The target is a thioesterase from Mycobacterium.

Target sequence: MTSPAYDFSQYRPEAASPEFVEYVQSLRELQDATQSANPDAAVWTEAATQLRRLTTILTQNRAPATRAPAGRDAALPGFGNPLIPAFTIHTTSAKGVVLQGKFGRFYHGAHDVVLGGALPLLFDWHFALTIDAAGRPISRTAYLHVDYADYVLTDTPLQATARIDVIEGRKTFLSAELTRSNDTTTLAKATALMIALRTHQR

Starting binder: GGGERYRMLAKTPEGVKEALALLNAAFELNEPHLDLDTPENKAKLKKFLAARDKAAKTLTEADFEAALEAFNDLIEEN

Computed backbone of the complex, before any changes:
Amino acid sequence: MTSPAYDFSQYRPEAASPEFVEYVQSLRELQDATQSANPDAAVWTEAATQLRRLTTILTQNRAPATRAPAGRDAALPGFGNPLIPAFTIHTTSAKGVVLQGKFGRFYHGAHDVVLGGALPLLFDWHFALTIDAAGRPISRTAYLHVDYADYVLTDTPLQATARIDVIEGRKTFLSAELTRSNDTTTLAKATALMIALRTHQR
Amino acid sequence: GGGERYRMLAKTPEGVKEALALLNAAFELNEPHLDLDTPENKAKLKKFLAARDKAAKTLTEADFEAALEAFNDLIEEN
Repeated sequence: MTSPAYDFSQYRPEAASPEFVEYVQSLRELQDATQSANPDAAVWTEAATQLRRLTTILTQNRAPATRAPAGRDAALPGFGNPLIPAFTIHTTSAKGVVLQGKFGRFYHGAHDVVLGGALPLLFDWHFALTIDAAGRPISRTAYLHVDYADYVLTDTPLQATARIDVIEGRKTFLSAELTRSNDTTTLAKATALMIALRTHQR
Repeated sequence: GGGERYRMLAKTPEGVKEALALLNAAFELNEPHLDLDTPENKAKLKKFLAARDKAAKTLTEADFEAALEAFNDLIEEN
């Protein structure tokens, strides 16, 4: 069995320290600011110097992925993973997961419109959460299909709803839709097939 | 495995009750899809049910953890 690559028990959920919560929020703010800033060269030079110093400090404090806080705190937007758009779990059940949140300017494509590739990113993460909530075995995405029905705007409160449609052996078929929080008009829909990973021979 | 987020609830006896409700709902969803034709899988089911019942009586984080581990072993694909 070669299950270590497929055994995520080492990434057990854990509440992050207040200091990490402040850090990751600040990082998200920096990411957003970067997408809207055009200072002169001296400002970019100083910013890069500061970021290199910060990177050195964090690298000197490297920890195994199982102990790093990013991605482990279910109460934080994106579980504290700055890659993931700032959505949190609103409700969870064995049959489905509802998220609420928004895309910051970091994810913009043109003007205030969210880049189309950011939607599959959210849906894929959302489906992984839905698999976990359903108690399904850890699974890999076989396909992800996204229908773009309308523009998604940055800094707009949104709701995402994902559900399990069908289970067939190792296959789990899922669907989701994204709406604005204040109405039921569908902005995007997704369907996916996720396949339970097998344990390799020991 | 599945249900990893249930661990966050299982820090108090009341949270264990809630986590067990979620775990049981997950079990009911998965039960029709289990391959119980082998003695190994029948033994895994028996182990899970015993661990679940024990966690329901003790309401401890440790016994919930054992039930969750037995559940994940039961649904594991080979």

All structures and binding effects here are computed rather than measured, so they could be mistaken.

Would H33->Y/R52->M hurt how this binder sticks to the target?

Prediction: Yes, it's expected to hurt badly. Binder H33, on helix 2, rests against target I167, while binder R52, on helix 3, has no lasting contact. The mutant cannot be placed reliably on the target. The bulkier tyrosine is the likelier culprit, though neither mutation is tested alone. The starting design remains the parent, the best design so far and the base for the next mutant.

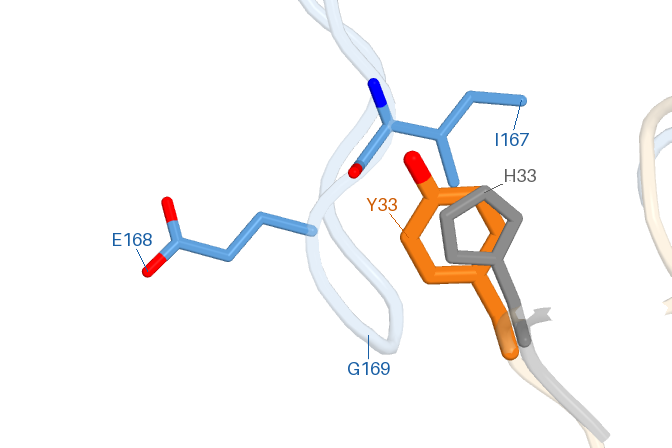
H33->Y overlaid on the parent's pose near target I167, E168 and G169, with the old side chain gray, the new one orange and target residues blue. Dashes in these pictures mark polar contacts in a single prediction; the text follows the consensus of the predictions, so the two can differ.

What does E4->F/F71->W do to the strength of the complex?

Prediction: It should strengthen it. On binder helix 1, E4 offers only a backbone hydrogen bond to target D132. Phenylalanine keeps that bond and nestles among target F8, Y11, P13, R72, A74 and F79, a largely nonpolar patch. On helix 4, binder F71 leans on target G135, and tryptophan, with its ring NH, can hydrogen-bond to that residue's backbone. Either mutation could supply the gain, and both enter the parent.

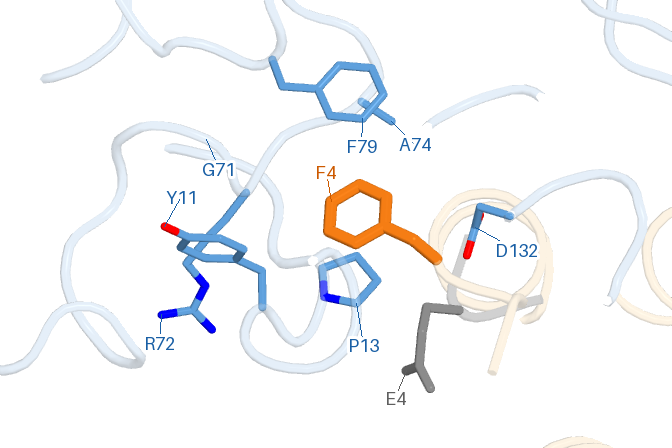
E4->F among target Y11, P13, R72, A74, F79 and D132.

Does the G1->E/R7->I/N30->Y mutant hold on to the target more tightly?

Prediction: Seemingly not; its modelled grip loosens sharply. In the parent, G1 only grazes the target, R7 lies against target P13 near the like-charged R12, and N30 hydrogen-bonds to target R136 and the backbone of A134. The mutant has no dependable bound structure. Tyrosine probably cannot reproduce the asparagine's bonds, but the three effects cannot be separated. The parent stays.

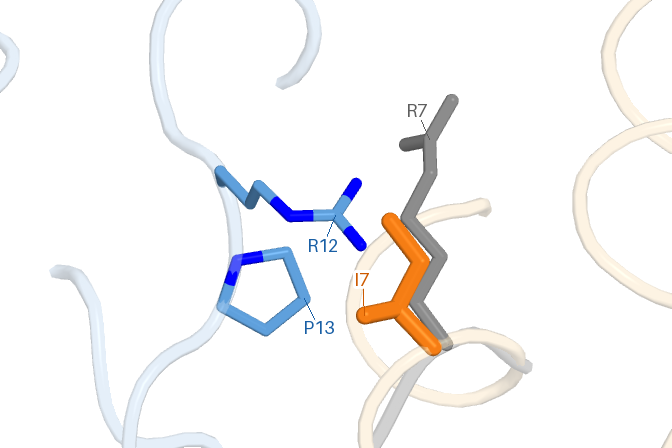
R7->I overlaid on the parent's pose beside target R12 and P13.

Would L29->W harm binding?

Prediction: Yes, it's predicted to. Binder L29, on helix 2, touches target I167, and tryptophan reaches target K95 and I164 as well. Meanwhile, binder F4 trades its contact with target F8 for one with R12. The large ring may nudge the binder out of its preferred seat, so touching more residues need not mean fitting better. Leucine is kept.

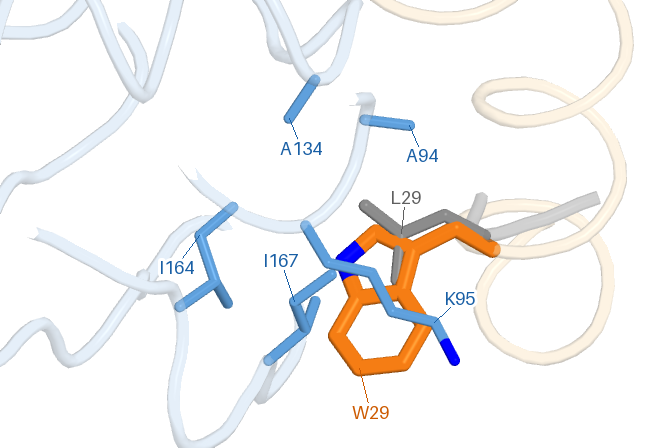
L29->W beside target A94, K95, A134, I164 and I167.

What does F4->V do to the strength of the complex?

Prediction: Nothing notable is expected. Valine retains the backbone hydrogen bond to target D132, but of the patch surrounding the phenylalanine it reaches only target P13. The lost packing costs surprisingly little, which suggests that the ring contributes less than its many neighbors imply. The parent keeps F4.

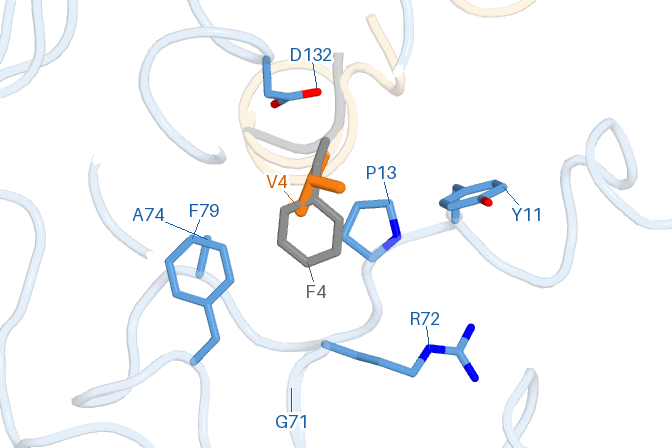
F4->V near target Y11, P13, R72, F79 and D132.

Does the N30->A mutant grip the target more tightly?

Prediction: Seemingly not; its computed hold is far weaker. From helix 2, the amide of binder N30 hydrogen-bonds to target R136 and the backbone of A134. Alanine's methyl group can do neither, and no convincing bound arrangement emerges. Because this mutation comes alone, it is good evidence that the asparagine anchors the modelled interface. N30 stays.

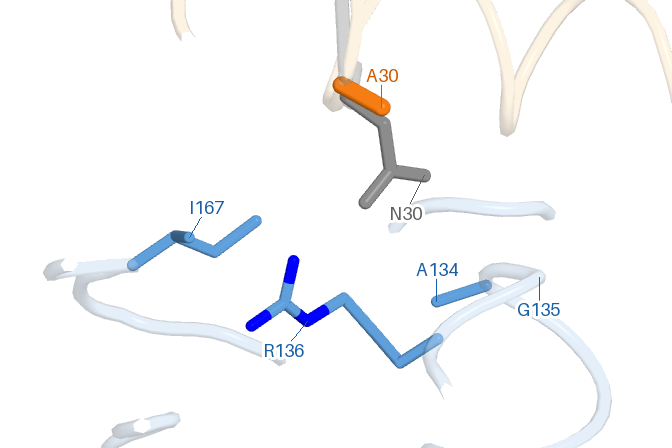
N30->A overlaid on the parent's pose beside target A134, G135, R136 and I167.

Would K11->E/A25->E/L29->V hurt the binder's attachment?

Prediction: No, it's expected to help, actually. Binder K11, on helix 1, sits near target R12, so glutamate plausibly relieves a repulsion, although it only brushes target P13. On helix 2, binder A25 hardly reaches target A94, whereas E25 hydrogen-bonds to its backbone. Binder V29 contacts target A94 and K95 in place of leucine's I167. Elsewhere, binder Y6, L22 and E76 pick up contacts with target G135, A94 and P137, respectively. No single mutation can take the credit, and all three carry forward.

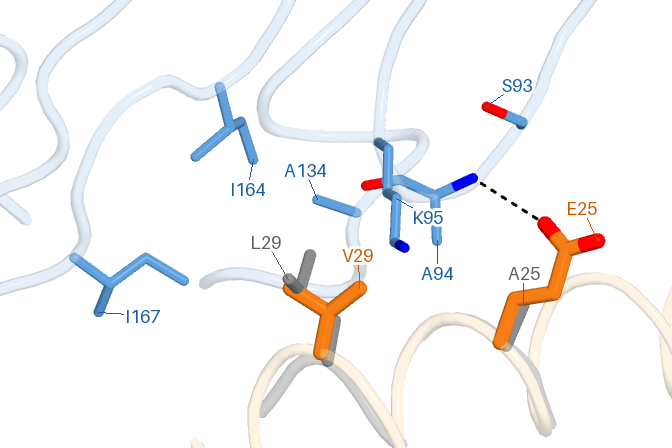
L29->V and A25->E near target S93, A94, K95 and I167.

How does V29->A/H33->Y affect the strength of the complex?

Prediction: It should weaken it greatly. The parent's V29 and H33 cover target A94, K95 and I167, while the mutant finds no trustworthy placement. Alanine may leave a gap, and tyrosine may crowd target I167. H33->Y has now appeared in two such mutants, which makes it suspect, though it has company both times. Neither mutation is kept.

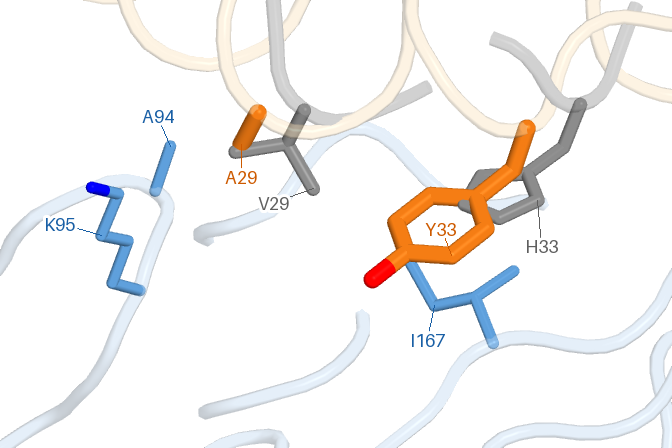
V29->A and H33->Y with target A94, K95 and I167.

Does the F4->M mutant cling more tightly?

Prediction: Apparently not; its predicted grip loosens. Methionine reaches much of the same patch as phenylalanine, including target F8, P13, R72 and F79, but binder positions 4 and 5 both lose their backbone hydrogen bonds to target D132. New contacts from binder E77 to target R170 and T199 do not compensate. Since valine preserves the D132 bonds and is tolerated, backbone placement may matter more here than side-chain coverage. F4 remains.

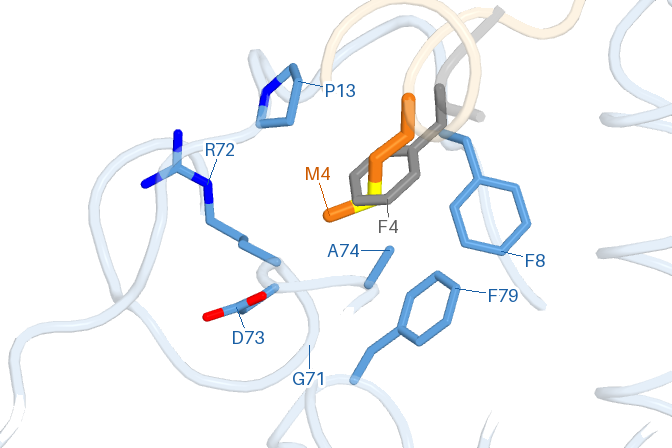
F4->M among target F8, P13, R72, D73 and F79.

Would A26->I hurt how the binder sticks?

Prediction: Yes, it's predicted to hurt a great deal. Binder A26, on helix 2, just skims target A94, A134 and G135. Isoleucine presses against the latter two, but binder Y6 loses its packing and hydrogen bond with target G135, and binder R5 loses its backbone bond to target D132. Despite some new contacts elsewhere, the branched side chain seems to act as a wedge in a tight space. The parent keeps alanine.

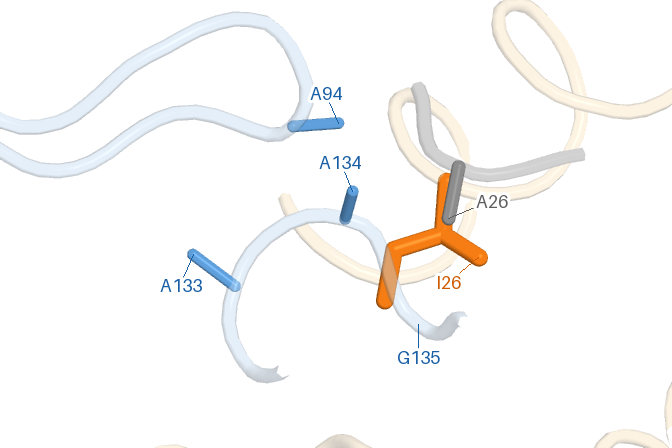
A26->I beside target A94, A133, A134 and G135.

What does R5->I do to the strength of the complex?

Prediction: It's expected to strengthen it. Binder R5, on helix 1, lies against target I89 and T92 and hydrogen-bonds to the latter. Isoleucine gives up that bond and settles against target T92, L129 and A133, keeping the backbone bond to D132. A compact hydrophobic side chain probably suits this mostly nonpolar spot better than a long charged one, even though binder Y6 loses its hydrogen bond to target G135. I5 joins the parent.

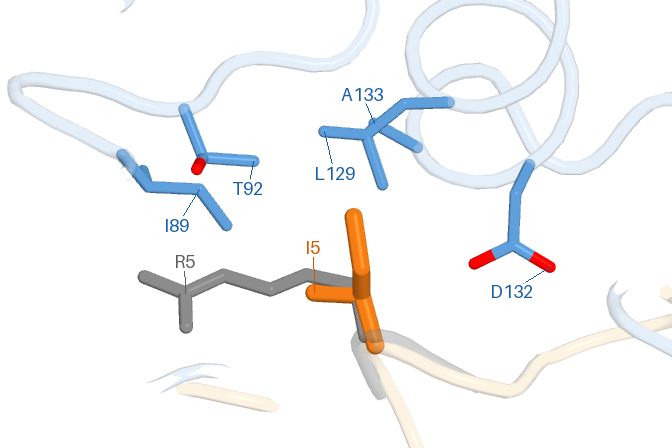
R5->I among target I89, T92, L129, D132 and A133.

Does the V29->L mutant hold on more tightly?

Prediction: Seemingly yes, its modelled grip improves. Leucine keeps valine's contacts with target A94 and K95 and extends to A134 and I167. This suggests that the earlier triple mutant owes its gain to one or both glutamates. With tryptophan also faring worse than leucine, binder position 29 appears to suit an intermediate size. L29 returns to the parent.

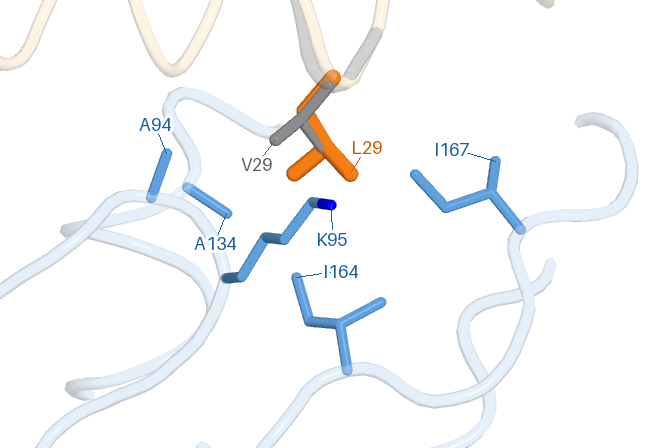
V29->L beside target A94, K95, A134, I164 and I167.

Would L59->K/E76->K harm binding?

Prediction: No, no real effect is expected. Binder position 59 lies in a loop and makes no persistent target contact with either side chain. On helix 4, binder E76 forms a salt bridge with target R202. Lysine loses it but still lies against R202 and makes a backbone hydrogen bond to it, so the charge pairing looks dispensable. The parent is unchanged.

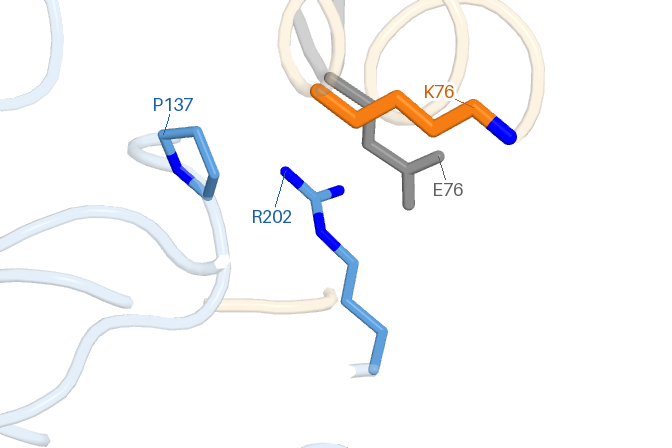
E76->K near target P137 and R202.

What does Y6->V/A26->F/E65->W do to the strength of the complex?

Prediction: It should weaken it severely. Binder Y6, on helix 1, covers target A133 and G135 and hydrogen-bonds to the A133 backbone, all of which valine loses. Binder F26 pushes against target A133, A134 and G135, adding bulk where isoleucine was poorly tolerated. On helix 4, binder E65 only grazes target R12, and tryptophan finds no stable partner. The first two mutations are the likely causes, in unknown proportion, and none of the three is kept.

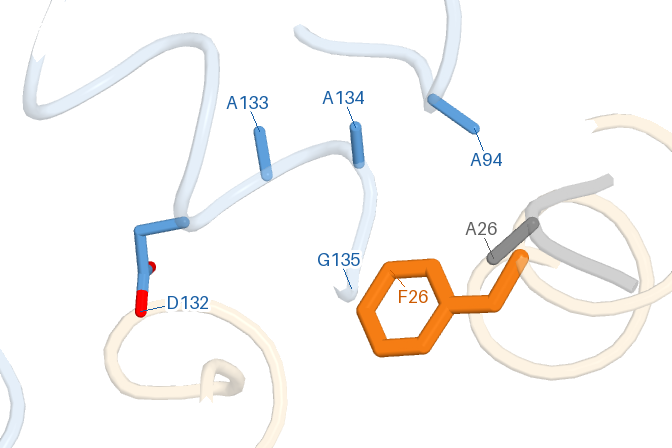
A26->F beside target A94, D132, A133, A134 and G135.

Does the I75->R/E76->W mutant hold the target more firmly?

Prediction: Seemingly not; its computed grip is much looser. Binder I75, on helix 4, makes a nonpolar contact with target P137. Arginine spreads across target G135, R136 and P137 and bonds to the G135 backbone, but brings positive charge close to target R202. Binder W76 exchanges the R202 salt bridge for contact with target P137 and a backbone bond to T199, while binder I5 slips off target T92. Since losing that salt bridge was tolerated before, the arginine's charge or the added bulk may be responsible. The parent stands.

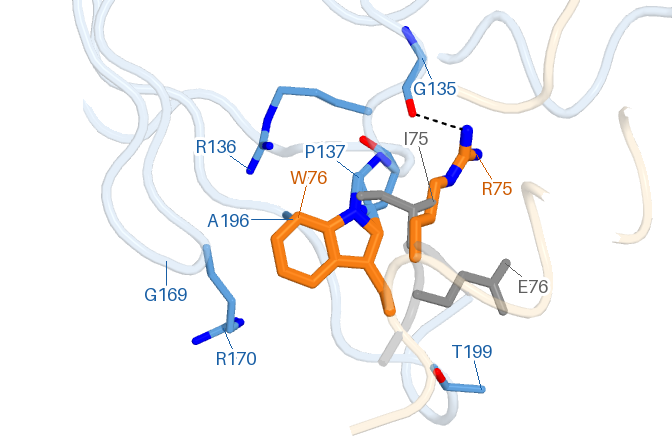
E76->W and I75->R near target G135, R136, P137, R170 and T199.

The best design overall is the one produced by V29->L. It differs from the start by E4->F/R5->I/K11->E/A25->E/F71->W and is predicted to bind far better, with a confidently modelled interface.

Final binder: GGGFIYRMLAETPEGVKEALALLNEAFELNEPHLDLDTPENKAKLKKFLAARDKAAKTLTEADFEAALEAWNDLIEEN

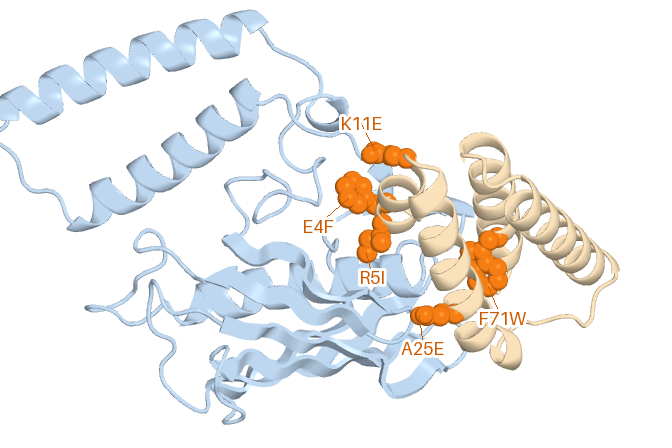
The whole final complex, with the target pale blue, the binder pale orange and side chains that differ from the start as orange spheres.

The predictions favor a binder that fits closely around the target's stretch from D132 to P137, often by hydrogen-bonding to its backbone. Binder N30 is the clearest anchor, its amide engaging target A134 and R136. Binder Y6 and W71 supply aromatic rings that can donate hydrogen bonds, and I75 covers target P137, though none of these is tested alone. The backbone at binder positions 4 and 5 should stay bonded to target D132, with phenylalanine or valine at 4 and a compact hydrophobic residue such as isoleucine at 5.

Along binder helix 2, the predictions favor a small alanine at 26 and a leucine at 29 that spans target A94 to I167. More tentatively, they favor binder H33 against target I167, E25 at the backbone of target A94, and glutamate over lysine at binder position 11. They argue against removing the amide at 30, adding bulk at 26, or placing tryptophan at 29 or methionine at 4, and probably against tyrosine at 33 and arginine at 75.